# Changing a minibinder against a Saccharophagus degradans exonuclease

The target is an exonuclease from Saccharophagus degradans.

Target sequence: MERLVTNYFCPTVLDFEASGFASDSYPIEVGVVTYEGERYCSLIEPQTHWHHWDKSAEQLHGISRVQLHNAGRSVRSVCEQLNDLLAGHQVYSDAWVWDQRWLITLYDAARMQPSYTFSPIESIVTEQQLQKWDKEKQHVFKSVGGARHRASTDAYVIQQTYLNTRSDGVLVSAAPTLVPRVGAGRA

Starting binder sequence: MKKMSREEVIEKFMELMTPLADFFIEFSDENGEILYLAYKIYKYIKRKSRKYLLKFLRENRKELK

All structures and binding effects described here are computed estimates that only experiments could confirm.

## 1. L16E

The binder with L16E should bind the target less avidly than the template, which is the best design so far and at present the starting sequence. Neither version can be placed reliably on the target, so contacts cannot explain the cost of exchanging a hydrophobic side chain in helix 1 for an acidic one.

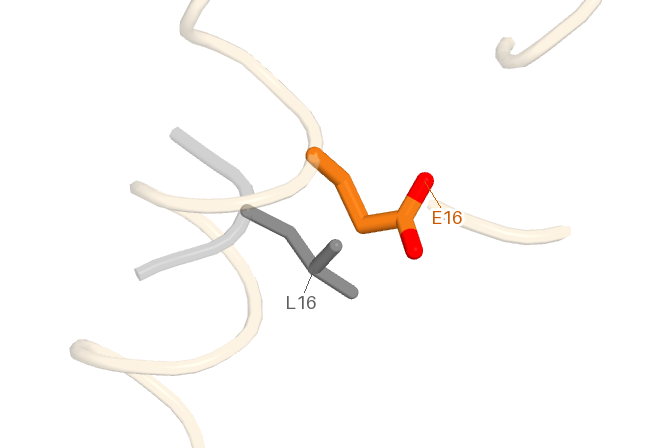
L16E, with the old binder laid onto the new model and no target residue near enough to draw; close-ups show the old side chain in gray, the new one in orange and target residues in blue. Throughout, dashed lines are the polar contacts of just the one model drawn; a bond that most other predictions lack is treated as absent in the text.

## 2. M14Q and R58Y

Computed for M14Q with R58Y: weaker binding to the target. Helix 1 trades a hydrophobic methionine for a polar amide, while helix 2 trades a positive charge for an aromatic ring. The complex remains uncertain, and neither change can be blamed individually. Both are dropped.

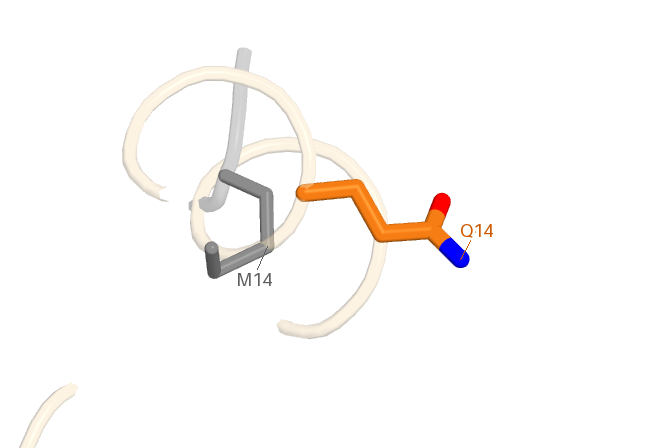
M14Q, with the old binder laid onto the new model and no target residue near enough to draw.

## 3. T18W

With T18W, the design likely ranks below the template as a binder. A small polar residue in helix 1 becomes a bulky aromatic one, but there is no dependable arrangement of the two proteins to show why this hurts. Threonine stays.

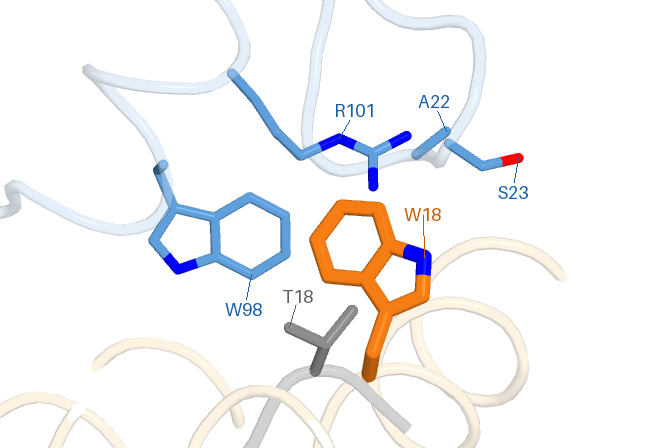
T18W, with the old binder laid onto the new model, near target A22, S23, W98 and R101.

## 4. E15V

The E15V variant is predicted to bind about as tightly as the template. Replacing a negative charge in helix 1 with a small hydrophobic branch leaves the binder's position on the target unresolved, and the change is not kept.

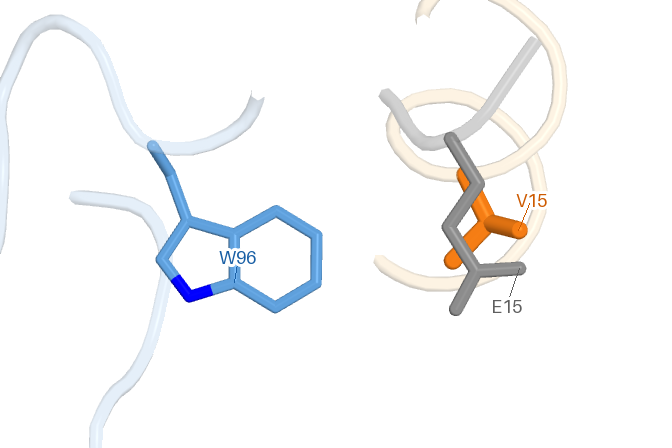
E15V beside target W96.

## 5. R50A

The binder with R50A should bind the target more avidly than the template. The model now settles on a credible complex, with binder A50 in helix 2 just brushing target E122 and L130. The long arginine may have kept this helix from seating, although there are no trustworthy earlier contacts to compare. R50A enters the template.

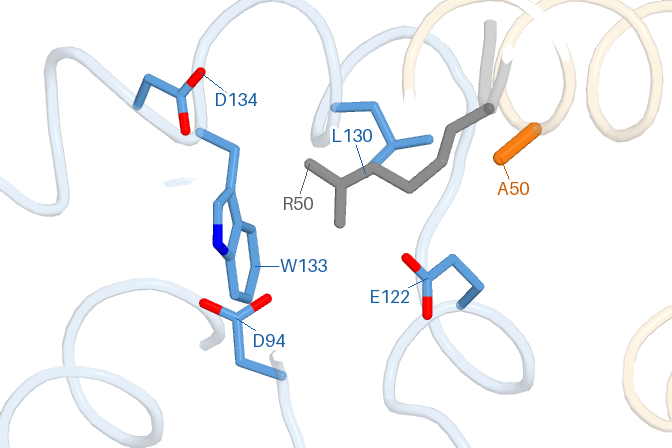
R50A with target D94, E122, L130, W133 and D134.

## 6. Y42H

Computed for Y42H: much weaker binding to the target. In the template, Y42 of helix 2 rests against target V97; with the smaller, more polar histidine, the binder no longer has a well-defined position. This particular template may depend on the tyrosine's packing to stay seated, and it keeps Y42.

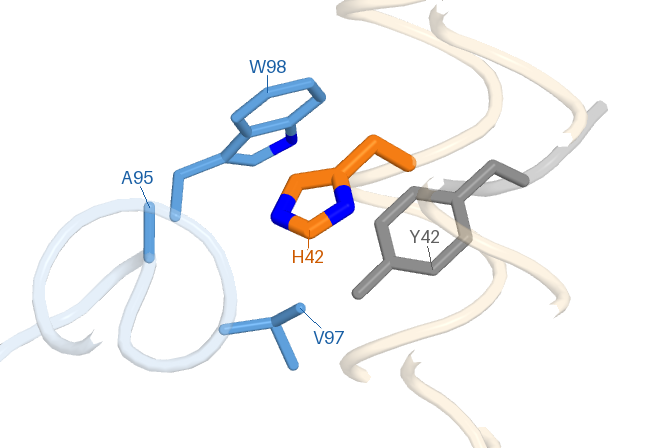
Y42H with target A95, V97 and W98.

## 7. L35A

With L35A, the design likely ranks above the template as a binder. The leucine in helix 2 only grazes target F21 and D54, whereas alanine sits snugly against target F21 and A22. Binder Y36 gains packing against target F21 and L60, and binder Y39 against target A95, though binder I25 loses its contact with target F21.

A smaller side chain can thus bring more contact, probably by letting its neighbours approach the surface. L35A is carried forward.

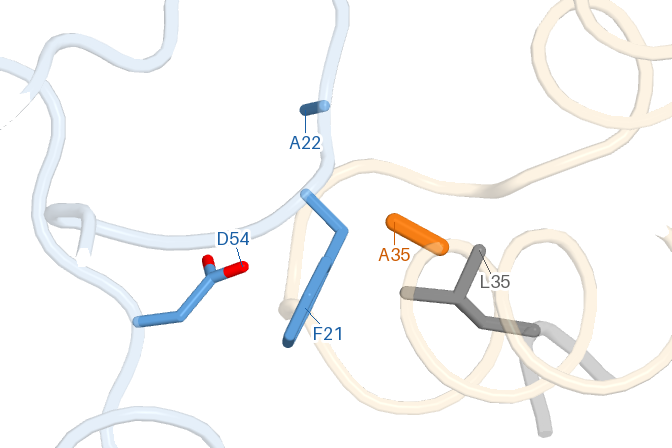
L35A with target F21, A22 and D54.

## 8. E30G

The complex with the E30G variant is expected to be about as tight as the template's. This binder loop glutamate only skims target D54, and glycine makes no lasting contact at all. There seems to be little here to gain or lose, and the template keeps E30.

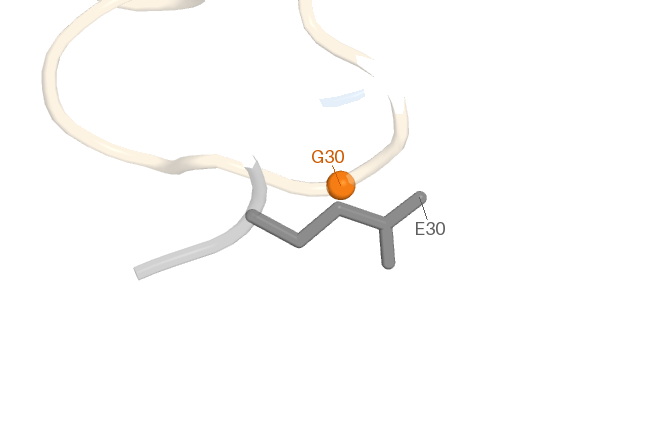
E30G, with no target residue near enough to draw.

## 9. E33A

The binder with E33A should bind less avidly than the template. Both side chains at this helix 2 position make only glancing contact with target S56. The losses lie elsewhere: the hydrogen bond from binder E11 to target S119, and the packing of binder E15 on target W96 and binder A35 on target A22. That pattern suggests a shift in how the whole binder sits. E33 is retained.

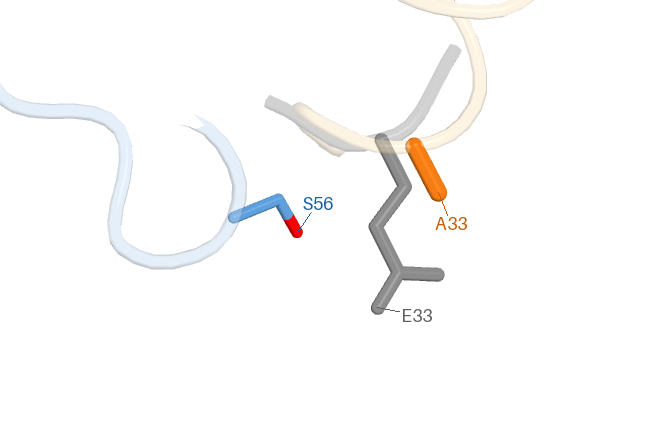
E33A beside target S56.

## 10. M14R

Computed for M14R: much weaker binding to the target. Binder M14, in helix 1, nestles against target W96, P120 and E122, and with arginine no reliable complex emerges. The nearby target glutamate might seem a good partner for a positive charge, but the tryptophan and proline rings probably favor a flexible, nonpolar side chain. Methionine stays.

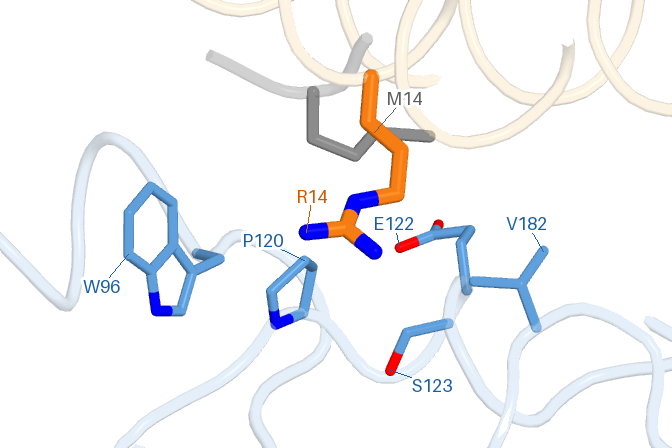
M14R with target W96, P120, E122, S123 and V182.

## 11. E7K and Y42H

With E7K and Y42H together, the design likely ranks above the template as a binder. In helix 1, E7 lightly contacts target S123 and A174, and K7 is just as peripheral beside target Q90 and S123. In helix 2, H42 keeps the tyrosine's packing against target V97 and W98, but gives up target A95 and the hydrogen bonds to the backbone of target W96 and V97.

Further along, binder R47 gains a hydrogen bond to the backbone of target D94, while binder K51 now lies against target E127 and hydrogen-bonds to target Q131. Binder E11, E15 and A35 lose their respective hydrogen bond to target S119 and packing on target W96 and A22.

Y42H alone is very harmful in trial 6, so context matters. The difference could come from E7K, from the L35A now present, or from both. E7K and Y42H join the template.

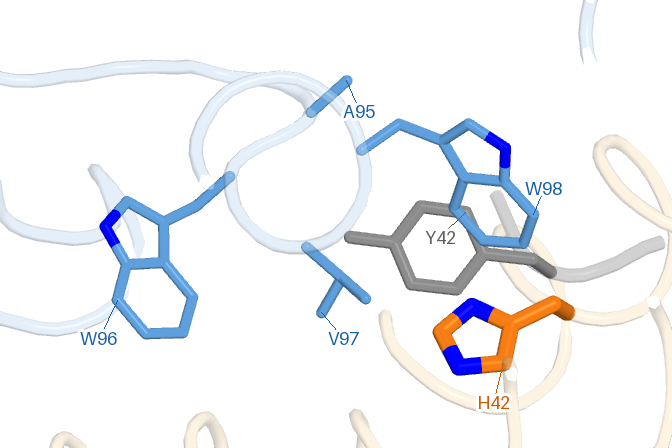
Y42H with target A95, W96, V97 and W98.

## 12. K51R

The K51R variant is modelled to bind about as tightly as the template. Arginine at this helix 2 position preserves the positive charge and the packing against target E127 and L130, and it leans on target Q131 where lysine makes a hydrogen bond. The exchange appears even, and K51 remains.

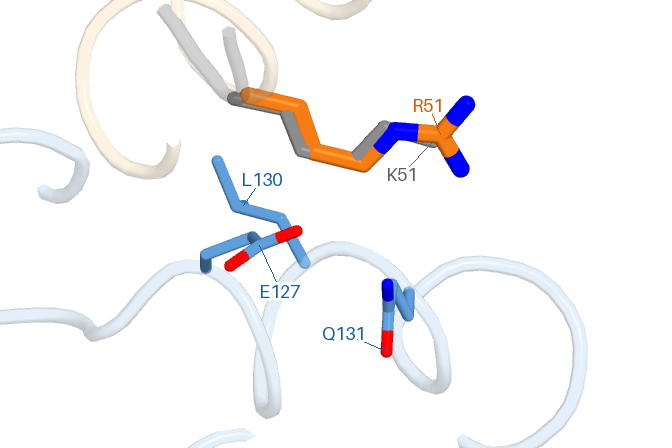
K51R with target E127, L130 and Q131.

## 13. E11P

The binder with E11P should bind far less avidly than the template. Binder E11 has only marginal contact with target S119 and S123, yet proline leaves the complex unresolved. The likely cause is in the backbone: proline lacks the amide hydrogen needed for helical hydrogen bonding and could distort helix 1. The change is dropped.

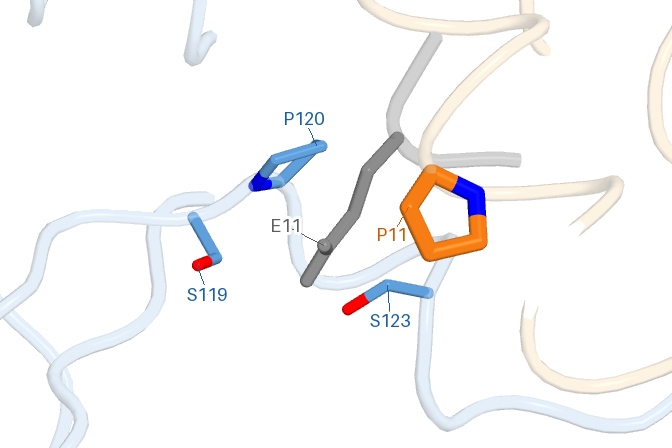
E11P with target S119, P120 and S123.

## 14. E11D

Computed for E11D: tighter binding to the target. Aspartate keeps the negative charge on a shorter side chain, brushing only target S123 where glutamate also reaches target S119. Over in helix 2, binder L54 gains packing against target L130, while binder A50 loses its packing against target E122. The local contacts do not explain the gain, which may reflect a small repositioning. E11D enters the template.

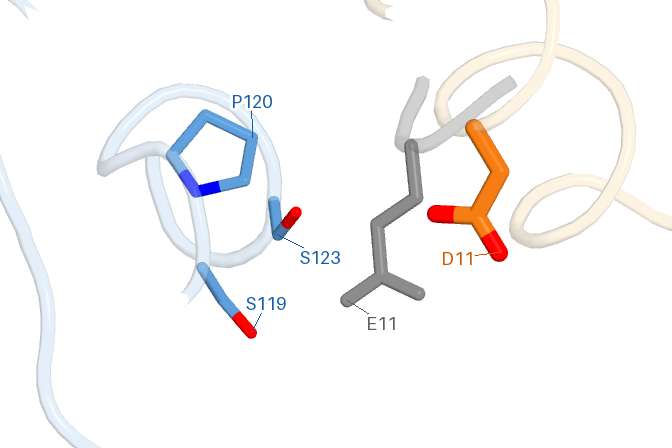
E11D with target S119, P120 and S123.

## 15. R58E

With R58E, the design likely ranks below the template as a binder. R58, in helix 2, lies against target E127 and forms a salt bridge with it. Glutamate finds packing on target T126 and a hydrogen bond to the backbone of target E127, but brings two negative charges together.

Binder K51 also loses its packing on target E127 and its hydrogen bond to target Q131, and binder R47 trades its bond to the target D94 backbone for a salt bridge with target D134. Turning attraction into repulsion plausibly outweighs the new contacts. R58 stays.

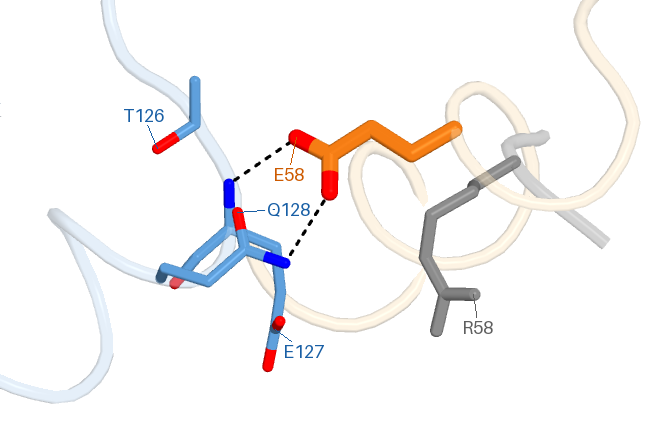
R58E with target T126, E127 and Q128.

## 16. D29N and R47W

The variant with D29N and R47W is predicted to bind less tightly than the template. D29, in helix 1, rests on target A22 and S23 and hydrogen-bonds to both the backbone and side chain of that serine. Asparagine removes a like-charge pairing with target D24 but holds no steady contact.

In helix 2, R47 forms salt bridges with target D94 and E122 and a hydrogen bond to the D94 backbone. Tryptophan gives these up, keeping contact with target L130 and adding packing on target I121, E122 and W133. Binder K51 and R58 also lose packing on target E127, and K51 its hydrogen bond to target Q131. Added bulk seems a poor return for the polar links lost, though the two changes cannot be judged separately. Neither is kept.

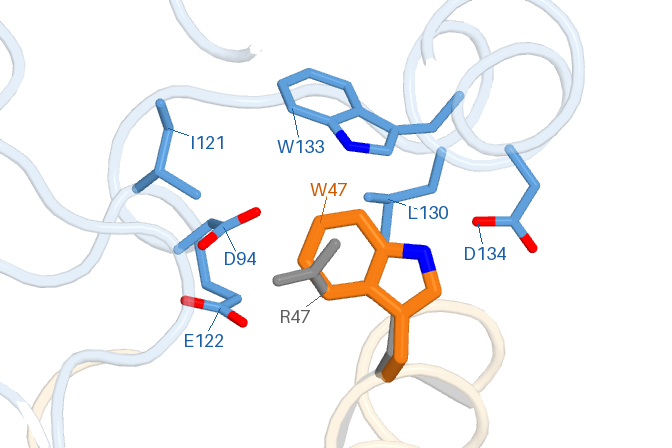
R47W with target D94, I121, E122, L130, W133 and D134.

## 17. K46A and K55D

The binder with K46A and K55D should bind less avidly than the template. Both lie in helix 2. K46 hydrogen-bonds to the backbone of target D94 and forms a salt bridge with target E122, and alanine holds on to neither. D55 lies against target E127 as the lysine does, but now with a like charge.

Binder K7 and E15 gain packing on target S123 and W96, respectively, and binder H42 gains a hydrogen bond to target W98. These apparently fail to offset the poorer charge match at one or both changed sites, and the template stands.

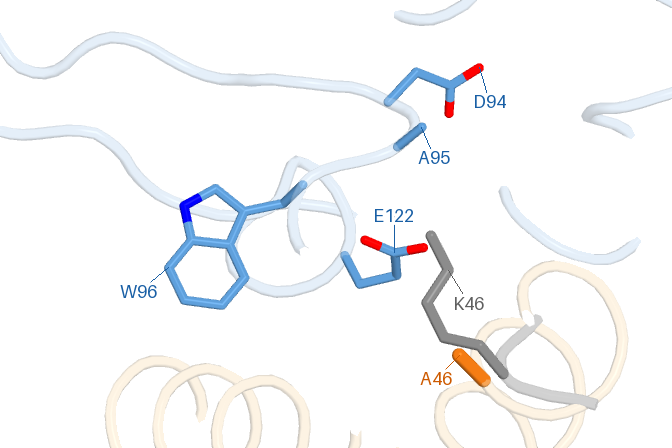
K46A with target D94, A95, W96 and E122.

## 18. K55H

Computed for K55H: weaker binding to the target. Histidine keeps the lysine's packing against target E127 and even adds a hydrogen bond to it. However, binder K51 loses its packing on target E127 and its hydrogen bond to target Q131, and binder R47 again swaps the target D94 backbone for a salt bridge with target D134. A mostly neutral histidine may suit this acidic patch less well than lysine does. K55 stays.

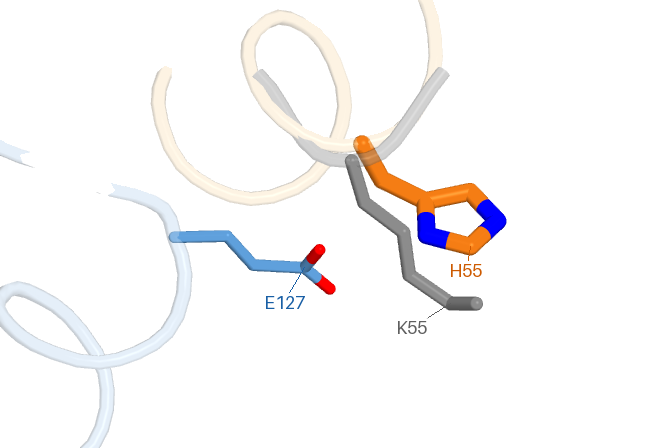
K55H beside target E127.

## The final design and what the target favors

The best design is the template from trial 14, carrying E7K, E11D, L35A, Y42H and R50A. It is predicted to bind far better than the starting sequence, through a confidently modelled interface.

Final binder sequence: MKKMSRKEVIDKFMELMTPLADFFIEFSDENGEIAYLAYKIHKYIKRKSAKYLLKFLRENRKELK

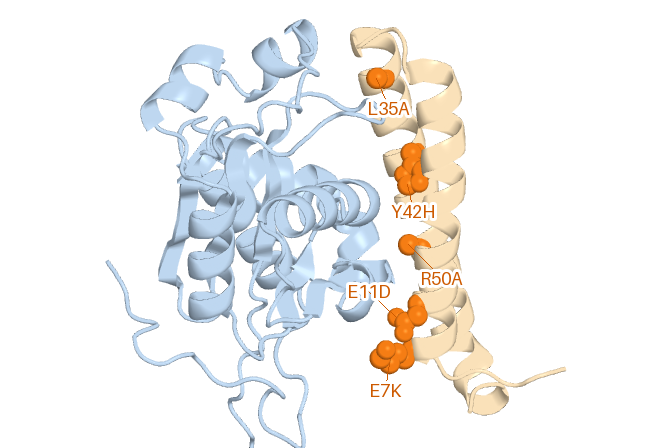
The whole final complex, with the target in pale blue, the binder in pale orange and side chains that differ from the start as orange spheres.

The predictions favor long, positively charged side chains along binder helix 2: K46 and R47 for target D94 and E122, and K51, K55 and R58 around target E127. Arginine serves about equally well at binder position 51. Among these charges, binder L54 supplies nonpolar packing against target V125, T126, E127 and L130.

The target's aromatic and nonpolar residues are met by uncharged packing partners. Binder M14 lies on target W96 and P120, binder A21, I25 and Y39 on target W98, and binder A35, Y36 and Y39 on target F21. A ring at binder position 42 covers target V97, with histidine acceptable only in the later sequence context. In helix 1, binder D22 pairs with target R101 and binder D29 hydrogen-bonds to target S23, though neither is tested alone.

The models also prefer alanine to the larger starting residues at binder positions 35 and 50, aspartate at 11, and glutamate over alanine at 33. They disfavor proline at 11, arginine at 14, and changes that strip positive charge from the binder residues engaging target D94, E122 and E127 or place an acid against that last glutamate.